Q: The target is a metallopeptidase family protein from Clostridia: MSVISIERFGDILDELAQELPGEFYDELNLGVCLEPSPKLHPQARGNDLYILGEYSCSSMGRGVVIYYGSFERLFGDLSEDGLKDEIRKTLRHEFRHHMEGRAGERGLEIEDENNLKGYLNS

The starting antibody Fv, numbered sequentially along each chain, is: VH: EVQLQESGAELVRPGTSVKMSCKAAGYTFTKYWMGWVKQRPGHGLEWIGDIDPRNGGTNYNEKFKGKATLTADTSSSTAYMQLSSLTSEDSALYYCARSKSRFIRIFAYWGQGTLVTVSA VL: DIVMTQSPASLSASVGETVTITCRASENIYQNLTWYQQKQGKSPQLLVYNRDDLAEGVPSRFSGSGSGTQFSLKINSLQPEDFGSYYCQHMYFLLYTFGTGTKLEIK

Modelled complex:
């Protein structure tokens, strides 16, 4: 099913994570985790709305999850370069959540809510 | 070659604390998470927590919050676990284990284990 | 919380036989399953991850399979060095859950 292995995906993710300034990792005590499984959005009407990444902020701390299985399901046909572009976008999106969460801003949360509303109304 | 050398066996009394170590070699200590796992006969394997040595970030199994404290010393490439308020339930073999990669956080490399015996 | 249950708890087999150990998850975990091997008196070792990817140095007589809630570890042509305990594991978002374990004994 996978176009690239989870190991190769992890290597790409590491390269992309190194592109970010070190300060972006401040207060990210739970770090970044690459999950093998996909995550279907709770409001999906079929196998068509997957979560690629997730930013968590809880009493345990702050962390980022990247769902290898979601990429496999949604982007299995992309070239490795195309896949790398999608991973970069996802990783930076989750870190922007982190930066906004630390600053008390809600811009990306509102954007994500609007995208979900668009999906539900189509 | 990745090597994890754990500290020696401990024989301790109930109500005390113990601190064990896991010295890492053969890789860049700060690039990987270090986990800790408990093994008792009849209870299998239990995850205790893990630590990112780069920044000291920790994640604990709820069962072990208040029992275990994870730290790391980057200058000596050594991870530590302290167990507090020891009881007979804490008698076990304790492993340190390094993640497979920076982000693939399953346990690919294991220490030899530290045996802790709590004698009433 | 996800519960990981292995069966059988204990298994005896002869060298050369093919054996299968199963792991059941209490809910769908897709392919997110890891297997560890613990030989007698030794530390656990990573055997299989992401359901069917063999760890470095693991012989091809080992194979993982399954999906959803039912998973299997198969050992073809059992060798003397294969006896010990086997643990499945699932990790979801910073929570590690080990299976109950299967002890494989050589007749």
């Amino acid at each position: 099913m996978s176009v690239i292995s989870i190991e190769r995906f992890g290597d790409i993710l590491d390269e992309l994570a190194q592109e970010l300034p070190g300060e972006f990792y401040d207060e990210l005590n739970l770090g970044v985790c690459l999950e093998p499984s996909p995550k279907l959005h709770p409001q999906a009407r079929g196998n068509d709305l997957y979560i690629l990444g997730e930013y968590s902020c809880s009493s345990m701390g702050r962390g980022v999850v990247i769902y290898y299985g979601s990429f496999e399901r949604l982007f299995g046909d992309l070239s490795e370069d195309g896949l790398k572009d999608e991973i970069r976008k996802t990783l930076r999106h989750e870190f922007r959540h982190h930066m906004e969460g630390r600053a008390g801003e809600r811009g990306l949360e509102i954007e994500d809510e609007n995208n979900l509303k668009g999906y539900l109304n189509s | 070659e990745v090597q994890l050398q754990e500290s020696g066996a401990e024989l301790v009394r109930p109500g005390t604390s113990v601190k064990m170590s896991c010295k890492a070699a053969g890789y860049t200590f700060t690039k990987y998470w270090m986990g800790w796992v408990k093994q008792r006969p009849g209870h299998g394997l239990e995850w205790i927590g893990d630590i990112d040595p780069r920044n000291g970030g920790t994640n604990y199994n709820e069962k072990f919050k208040g029992k275990a404290t994870l730290t790391a010393d980057t200058s000596s490439s050594t991870a530590y676990m302290q167990l507090s308020s020891l009881t007979s339930e804490d008698s076990a073999l304790y492993y340190c284990a390094r993640s497979k990669s920076r982000f693939i956080r399953i346990f690919a490399y294991w220490g030899q284990g530290t045996l802790v015996t709590v004698s009433a | 919380d996800i519960v990981m249950t292995q069966s059988p708890a204990s298994l005896s087999a002869s060298v050369g036989e093919t054996v299968t150990i199963t792991c059941r998850a209490s809910e769908n975990i897709y392919q997110n399953l890891t297997w560890y091997q613990q030989k007698q008196g030794k530390s656990p070792q990573l055997l299989v991850y992401n359901r069917d990817d063999l760890a470095e140095g693991v012989p091809s007589r080992f194979s993982g399979s399954g999906s959803g809630t039912q998973f299997s570890l198969k050992i073809n042509s059992l060798q003397p060095e294969d006896f010990g305990s086997y643990y499945c594991q699932h990790m979801y978002f910073l929570l590690y859950t080990f299976g109950t374990g299967t002890k494989l004994e050589i007749k």

A: All structures and outcomes here are model predictions, not experimental measurements.

Q: What does the first step, VL I29G/Y30W, do?

A: It is predicted to destabilize the complex. VL Tyr30 rests against target Ser37 and Pro38, whereas tryptophan lies against target Glu35, Val65 and Tyr67. VL Gly29 gives up a marginal contact with target Ser37, and VH Arg102 loses its salt bridge to target Asp14. A bulky ring beside a flexible glycine may shift the fit.

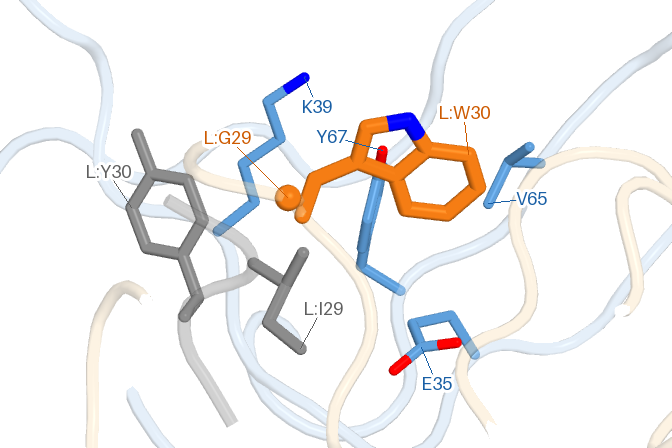
VL Y30W and I29G near target Glu35, Val65 and Tyr67, with the old binder overlaid on the new pose, old side chains gray, new ones orange and target residues blue. Each close-up shows one of several predicted models, with close polar atoms joined by dashes; some don't hold up in repeat predictions, and the text doesn't count them.

Q: And VL Y30I alone?

A: Predicted affinity is about the same, so the starting Fv remains the working design. Isoleucine only grazes target Ser37 and Pro38, while VL Asn50 picks up target Pro36. The tyrosine's packing appears dispensable.

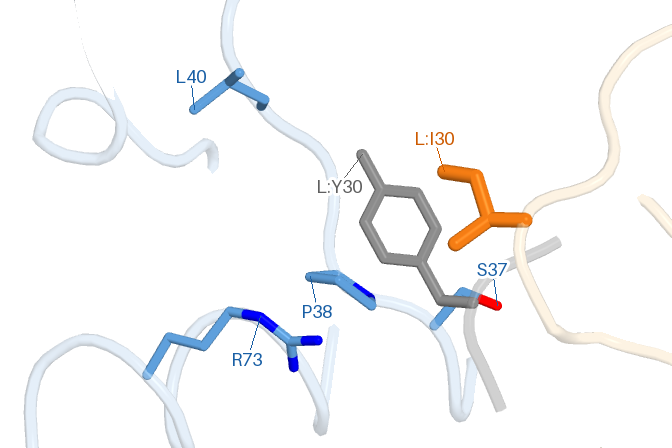
VL Y30I beside target Ser37 and Pro38.

Q: What about VH R105K with VL Y30F?

A: The pair is expected to reduce affinity. Like arginine, VH Lys105 hydrogen-bonds to the backbone of target Leu30, and it adds a bond to that of Val32, but it no longer packs against target Cys33. VL Phe30 hardly reaches target Ser37 and Pro38. Since isoleucine is tolerated there, losing the arginine is the likelier cause, though it is not isolated.

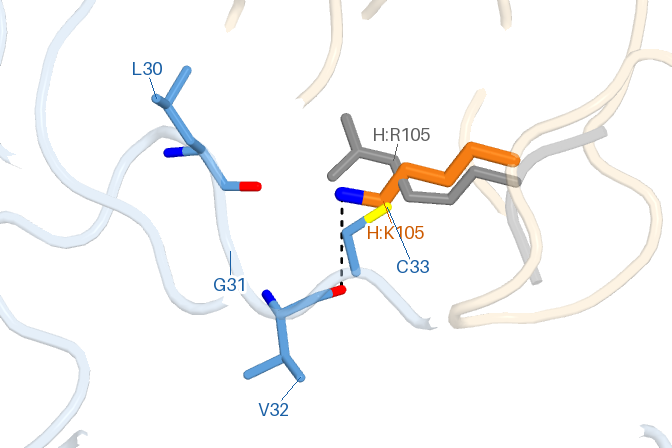
VH R105K alongside target Leu30 through Cys33.

Q: How does VH N59Y with VL N50L fare?

A: Predicted stability is essentially unchanged, and neither is kept. VH Tyr59 retains the contact with target Leu30 and adds Met60, while VL Leu50 firms up a faint contact with target Pro36. VH Phe103 loses target Ala17. The added hydrophobic contact brings no evident net benefit.

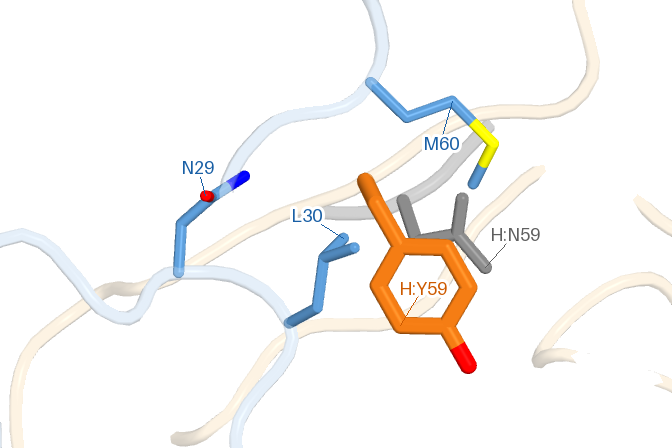
VH N59Y near target Asn29, Leu30 and Met60.

Q: What happens with VH F103I and VL N50D/L94A?

A: Predicted affinity is lower. VH Phe103 sits among target Leu13, Asp14, Ala17 and Val32 and shares a backbone hydrogen bond with target Leu34. Isoleucine keeps most of the packing, but that bond disappears. VL Asp50 moves against target Ile6 and Pro36, while VL Ala94 nearly loses the leucine's contact with target Leu30. The salt bridge from VH Arg102 and the packing of VH Ile104 also go, so several losses may contribute.

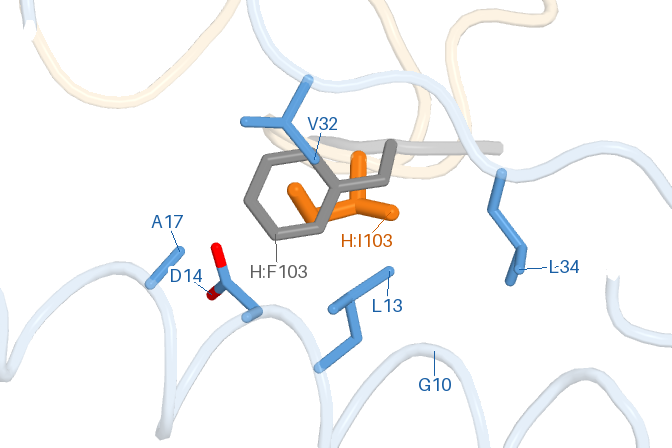
VH F103I among target Leu13, Asp14, Ala17, Val32 and Leu34.

Q: And VL I29L/N32K?

A: This is predicted to destabilize the complex severely. VL Asn32 hydrogen-bonds to target Glu35 and fits against Pro36 and Ser37, while VL Ile29 just brushes that serine. Lysine may be too long for the space, but the variant cannot be placed reliably on the target, so contacts cannot explain the result.

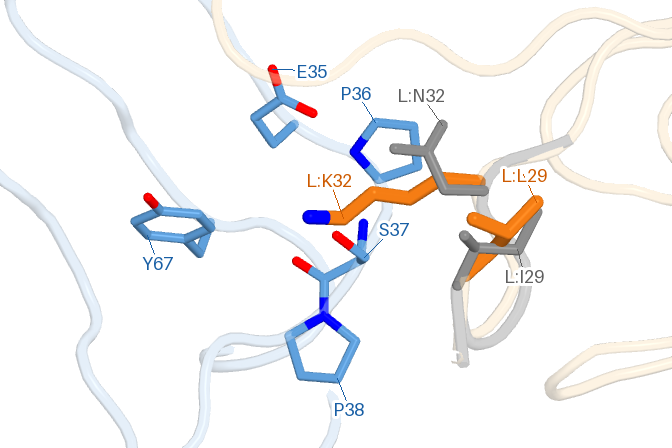
VL N32K and I29L, overlaid on the earlier design's pose, near target Glu35 through Pro38.

Q: What does VL F93L do?

A: It is expected to enhance affinity, and it enters the working design. VL Phe93 touches target Ser56 and Val65, and its backbone bonds to target Glu35. Leucine keeps Val65 and trades the others for target Leu30 and Gly63. VH Trp33 and Asn59 leave target Leu30, with VH Asn59 now hydrogen-bonding to target Asn29. The smaller, branched side chain may fit this nonpolar patch more easily.

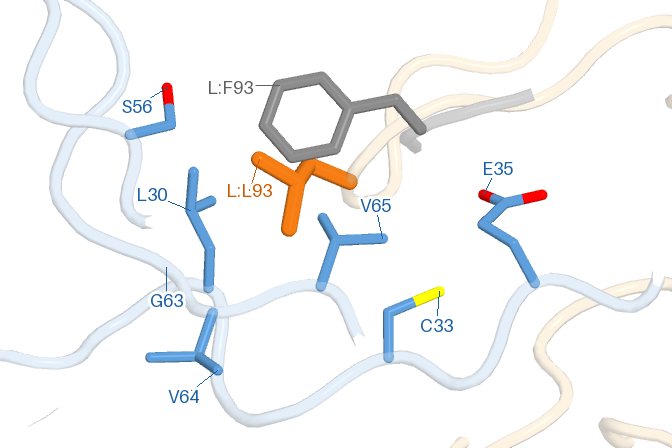
VL F93L with target Leu30, Glu35, Ser56, Gly63 and Val65.

Q: How about VH F103H with VL Q31L/N32S?

A: Predicted affinity is higher, and all three carry forward. VH His103 preserves much of phenylalanine's packing and the backbone bond to target Leu34, adding hydrogen bonds to target Asp14 and the Val32 backbone. A polar ring plausibly suits this partly charged pocket, although VH Arg102 loses its salt bridge.

VL Leu31 exchanges glutamine's contact with target Pro38 for a bond from its own backbone to target Ser37. VL Ser32 maintains the bond to target Glu35, and VL Tyr49 and Tyr92 gain bonds to target Glu7 and Tyr67, respectively. No single mutation can take the credit.

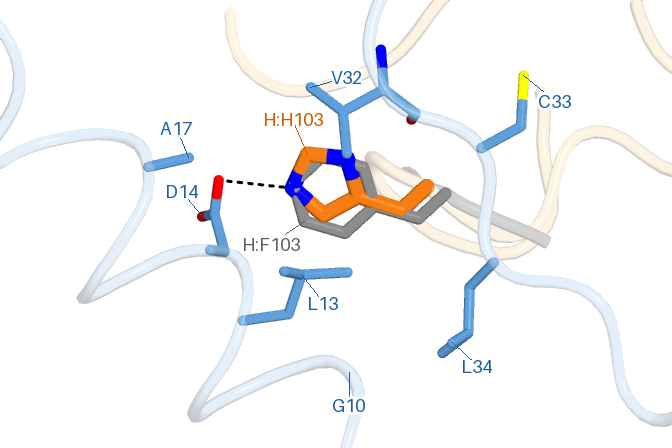
VH F103H among target Leu13, Asp14, Val32 and Leu34.

Q: What comes of VL S32N/Y92W?

A: Predicted affinity is far lower. VL Tyr92 hydrogen-bonds to target Glu54 and Tyr67 and lies against Glu35 and Val65. Tryptophan, lacking the hydroxyl, retains only the valine contact. VL Asn32 touches target Glu35 without serine's hydrogen bond. Losing these polar links probably matters, and since asparagine is accommodated in earlier designs, suspicion leans toward the tryptophan.

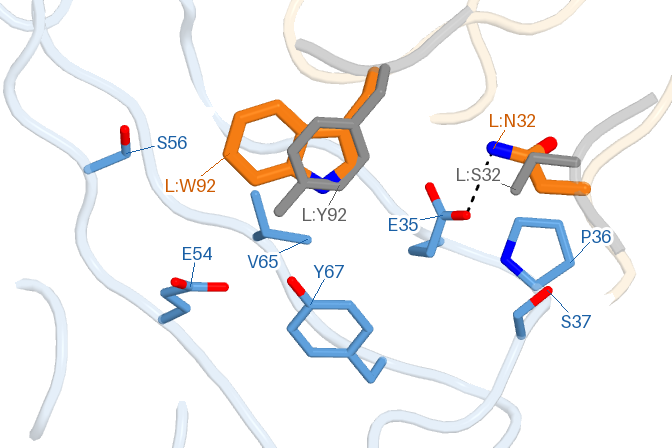
VL Y92W and S32N near target Glu35, Glu54, Val65 and Tyr67.

Q: And VH I104V?

A: This mutation is expected to reduce affinity. Valine still meets target Leu34, but VL Tyr49 loses its bond to target Glu7 and VL Tyr92 its contact with target Glu35, despite some new packing elsewhere. The shorter side chain may fill the space less well, though its own contacts do not show why.

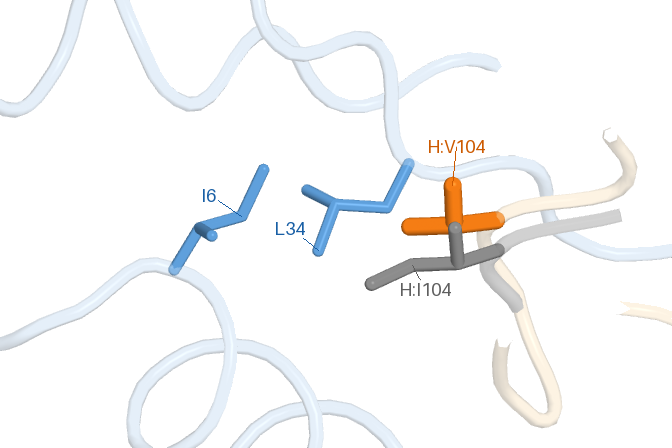
VH I104V beside target Ile6 and Leu34.

Q: What about VH K31R with VL L94F?

A: Together they are predicted to stabilize the complex, and both join the working design. VH Lys31 has no lasting target contact, whereas arginine forms a salt bridge with Asp14 and a hydrogen bond with Gln18 on the target's helix. VL Phe94 extends leucine's contact with target Leu30 to Cys33, Gly63 and Val65. VH Trp33 also settles against target Leu30 and Gly31, and VH Thr58 replaces VH Asn59 in bonding to target Asn29. Charge pairing, broader nonpolar burial or both could account for the gain.

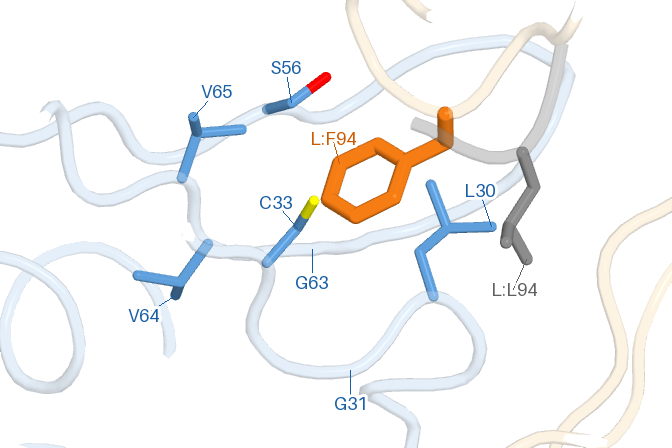
VL L94F with target Leu30, Cys33, Gly63 and Val65.

Q: How does VH R105Q with VL F94Y fare?

A: A large drop in affinity is predicted. VH Gln105 stays against target Cys33 but lacks arginine's bond to the target's Leu30 backbone. VL Tyr94 loses target Gly63 and Val65, perhaps because its hydroxyl is awkward to bury there. The contacts just gained by VH Trp33 and Thr58 vanish too. Either mutation could be responsible.

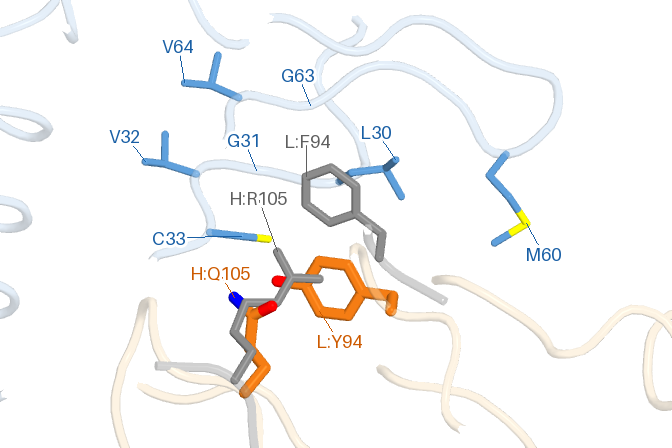
VL F94Y and VH R105Q near target Leu30, Cys33 and Gly63.

Q: What if VH H103F and VL L31Q/F94L restore those starting residues?

A: That is predicted to destabilize the complex. VH Phe103 cannot make histidine's side-chain hydrogen bonds, VL Gln31 loses the backbone bond to target Ser37, and VL Leu94 covers only target Leu30. VH Arg102 regains its salt bridge, apparently without compensating. This supports the replaced residues as a group.

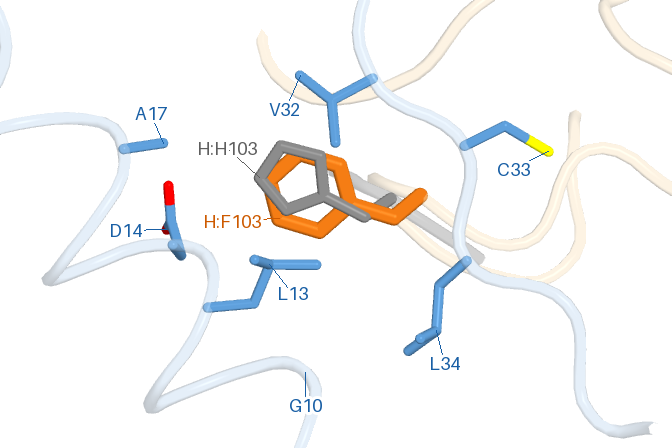
VH H103F among target Leu13, Asp14, Val32 and Leu34.

Q: What does VL Y30S do?

A: Expected affinity hardly moves, so tyrosine stays. Serine hydrogen-bonds to target Ser37 instead of packing against it, again suggesting that this position needs no ring.

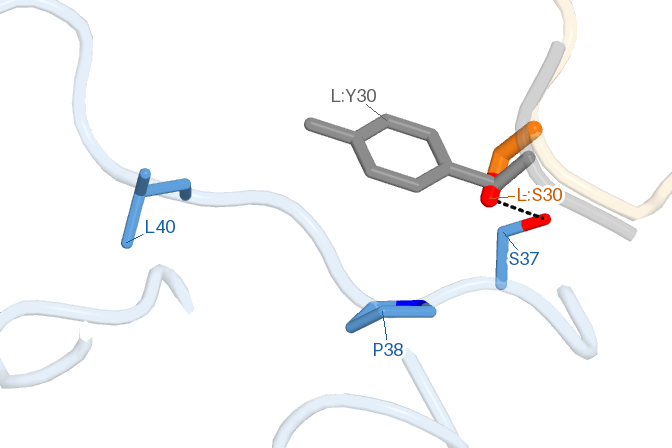
VL Y30S beside target Ser37, Pro38 and Leu40.

Q: And VH T58L?

A: The complex is predicted to be about as stable, and threonine is retained. Both residues bond to target Asn29 through their own backbone, which may be why the side chain matters little.

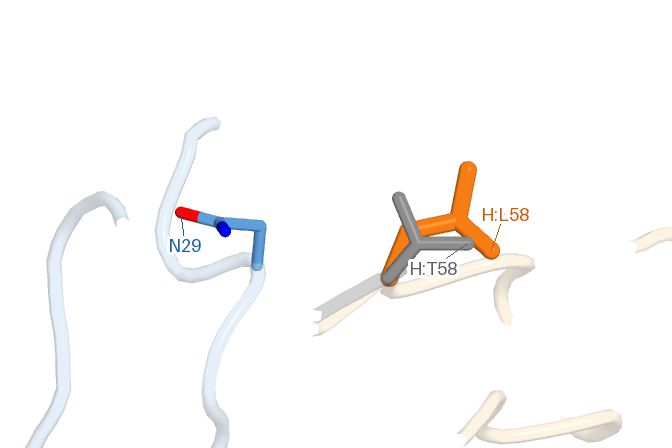
VH T58L next to target Asn29.

Q: Which design comes out best overall?

A: The one carrying VH K31R/F103H and VL Q31L/N32S/F93L/L94F, with far higher predicted affinity than the start and a confidently modelled interface: VH: EVQLQESGAELVRPGTSVKMSCKAAGYTFTRYWMGWVKQRPGHGLEWIGDIDPRNGGTNYNEKFKGKATLTADTSSSTAYMQLSSLTSEDSALYYCARSKSRHIRIFAYWGQGTLVTVSA VL: DIVMTQSPASLSASVGETVTITCRASENIYLSLTWYQQKQGKSPQLLVYNRDDLAEGVPSRFSGSGSGTQFSLKINSLQPEDFGSYYCQHMYLFLYTFGTGTKLEIK

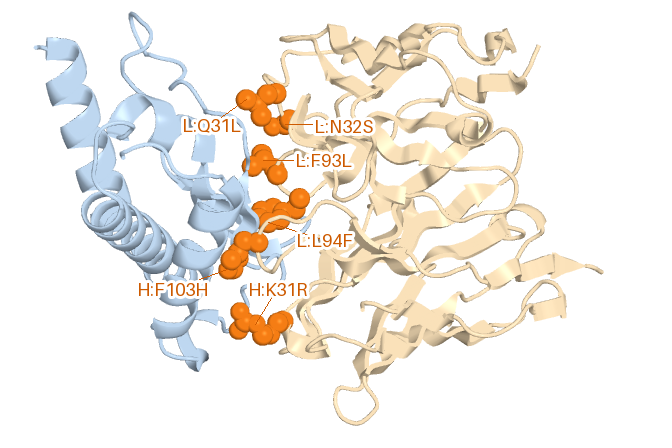
The whole final complex, with the target pale blue, the binder pale orange and side chains that differ from the start as orange spheres.

Q: What does this target want from a binder?

A: At the target's helix around Asp14, the predictions favor arginine at VH 31 and a hydrogen-bonding ring, histidine, at VH 103. Along target Leu30 to Leu34, they favor isoleucine over valine at VH 104 and arginine at VH 105, which both packs and bonds to the backbone. Near target Gly63 and Val65, they prefer nonpolar residues: leucine at VL 93 and phenylalanine at VL 94. Around target Glu35 and Ser37, they favor VL Leu31, a small polar VL Ser32 and VL Tyr92. Of these preferences, only VL 93 and VH 104 rest on single mutations.

VL 30 and VH 58 tolerate some variety. The predictions disfavor combinations that replace VH Arg105, put isoleucine at VH 103, shrink or add a hydroxyl to VL 94, or introduce lysine at VL 32 or tryptophan at VL 30 or 92.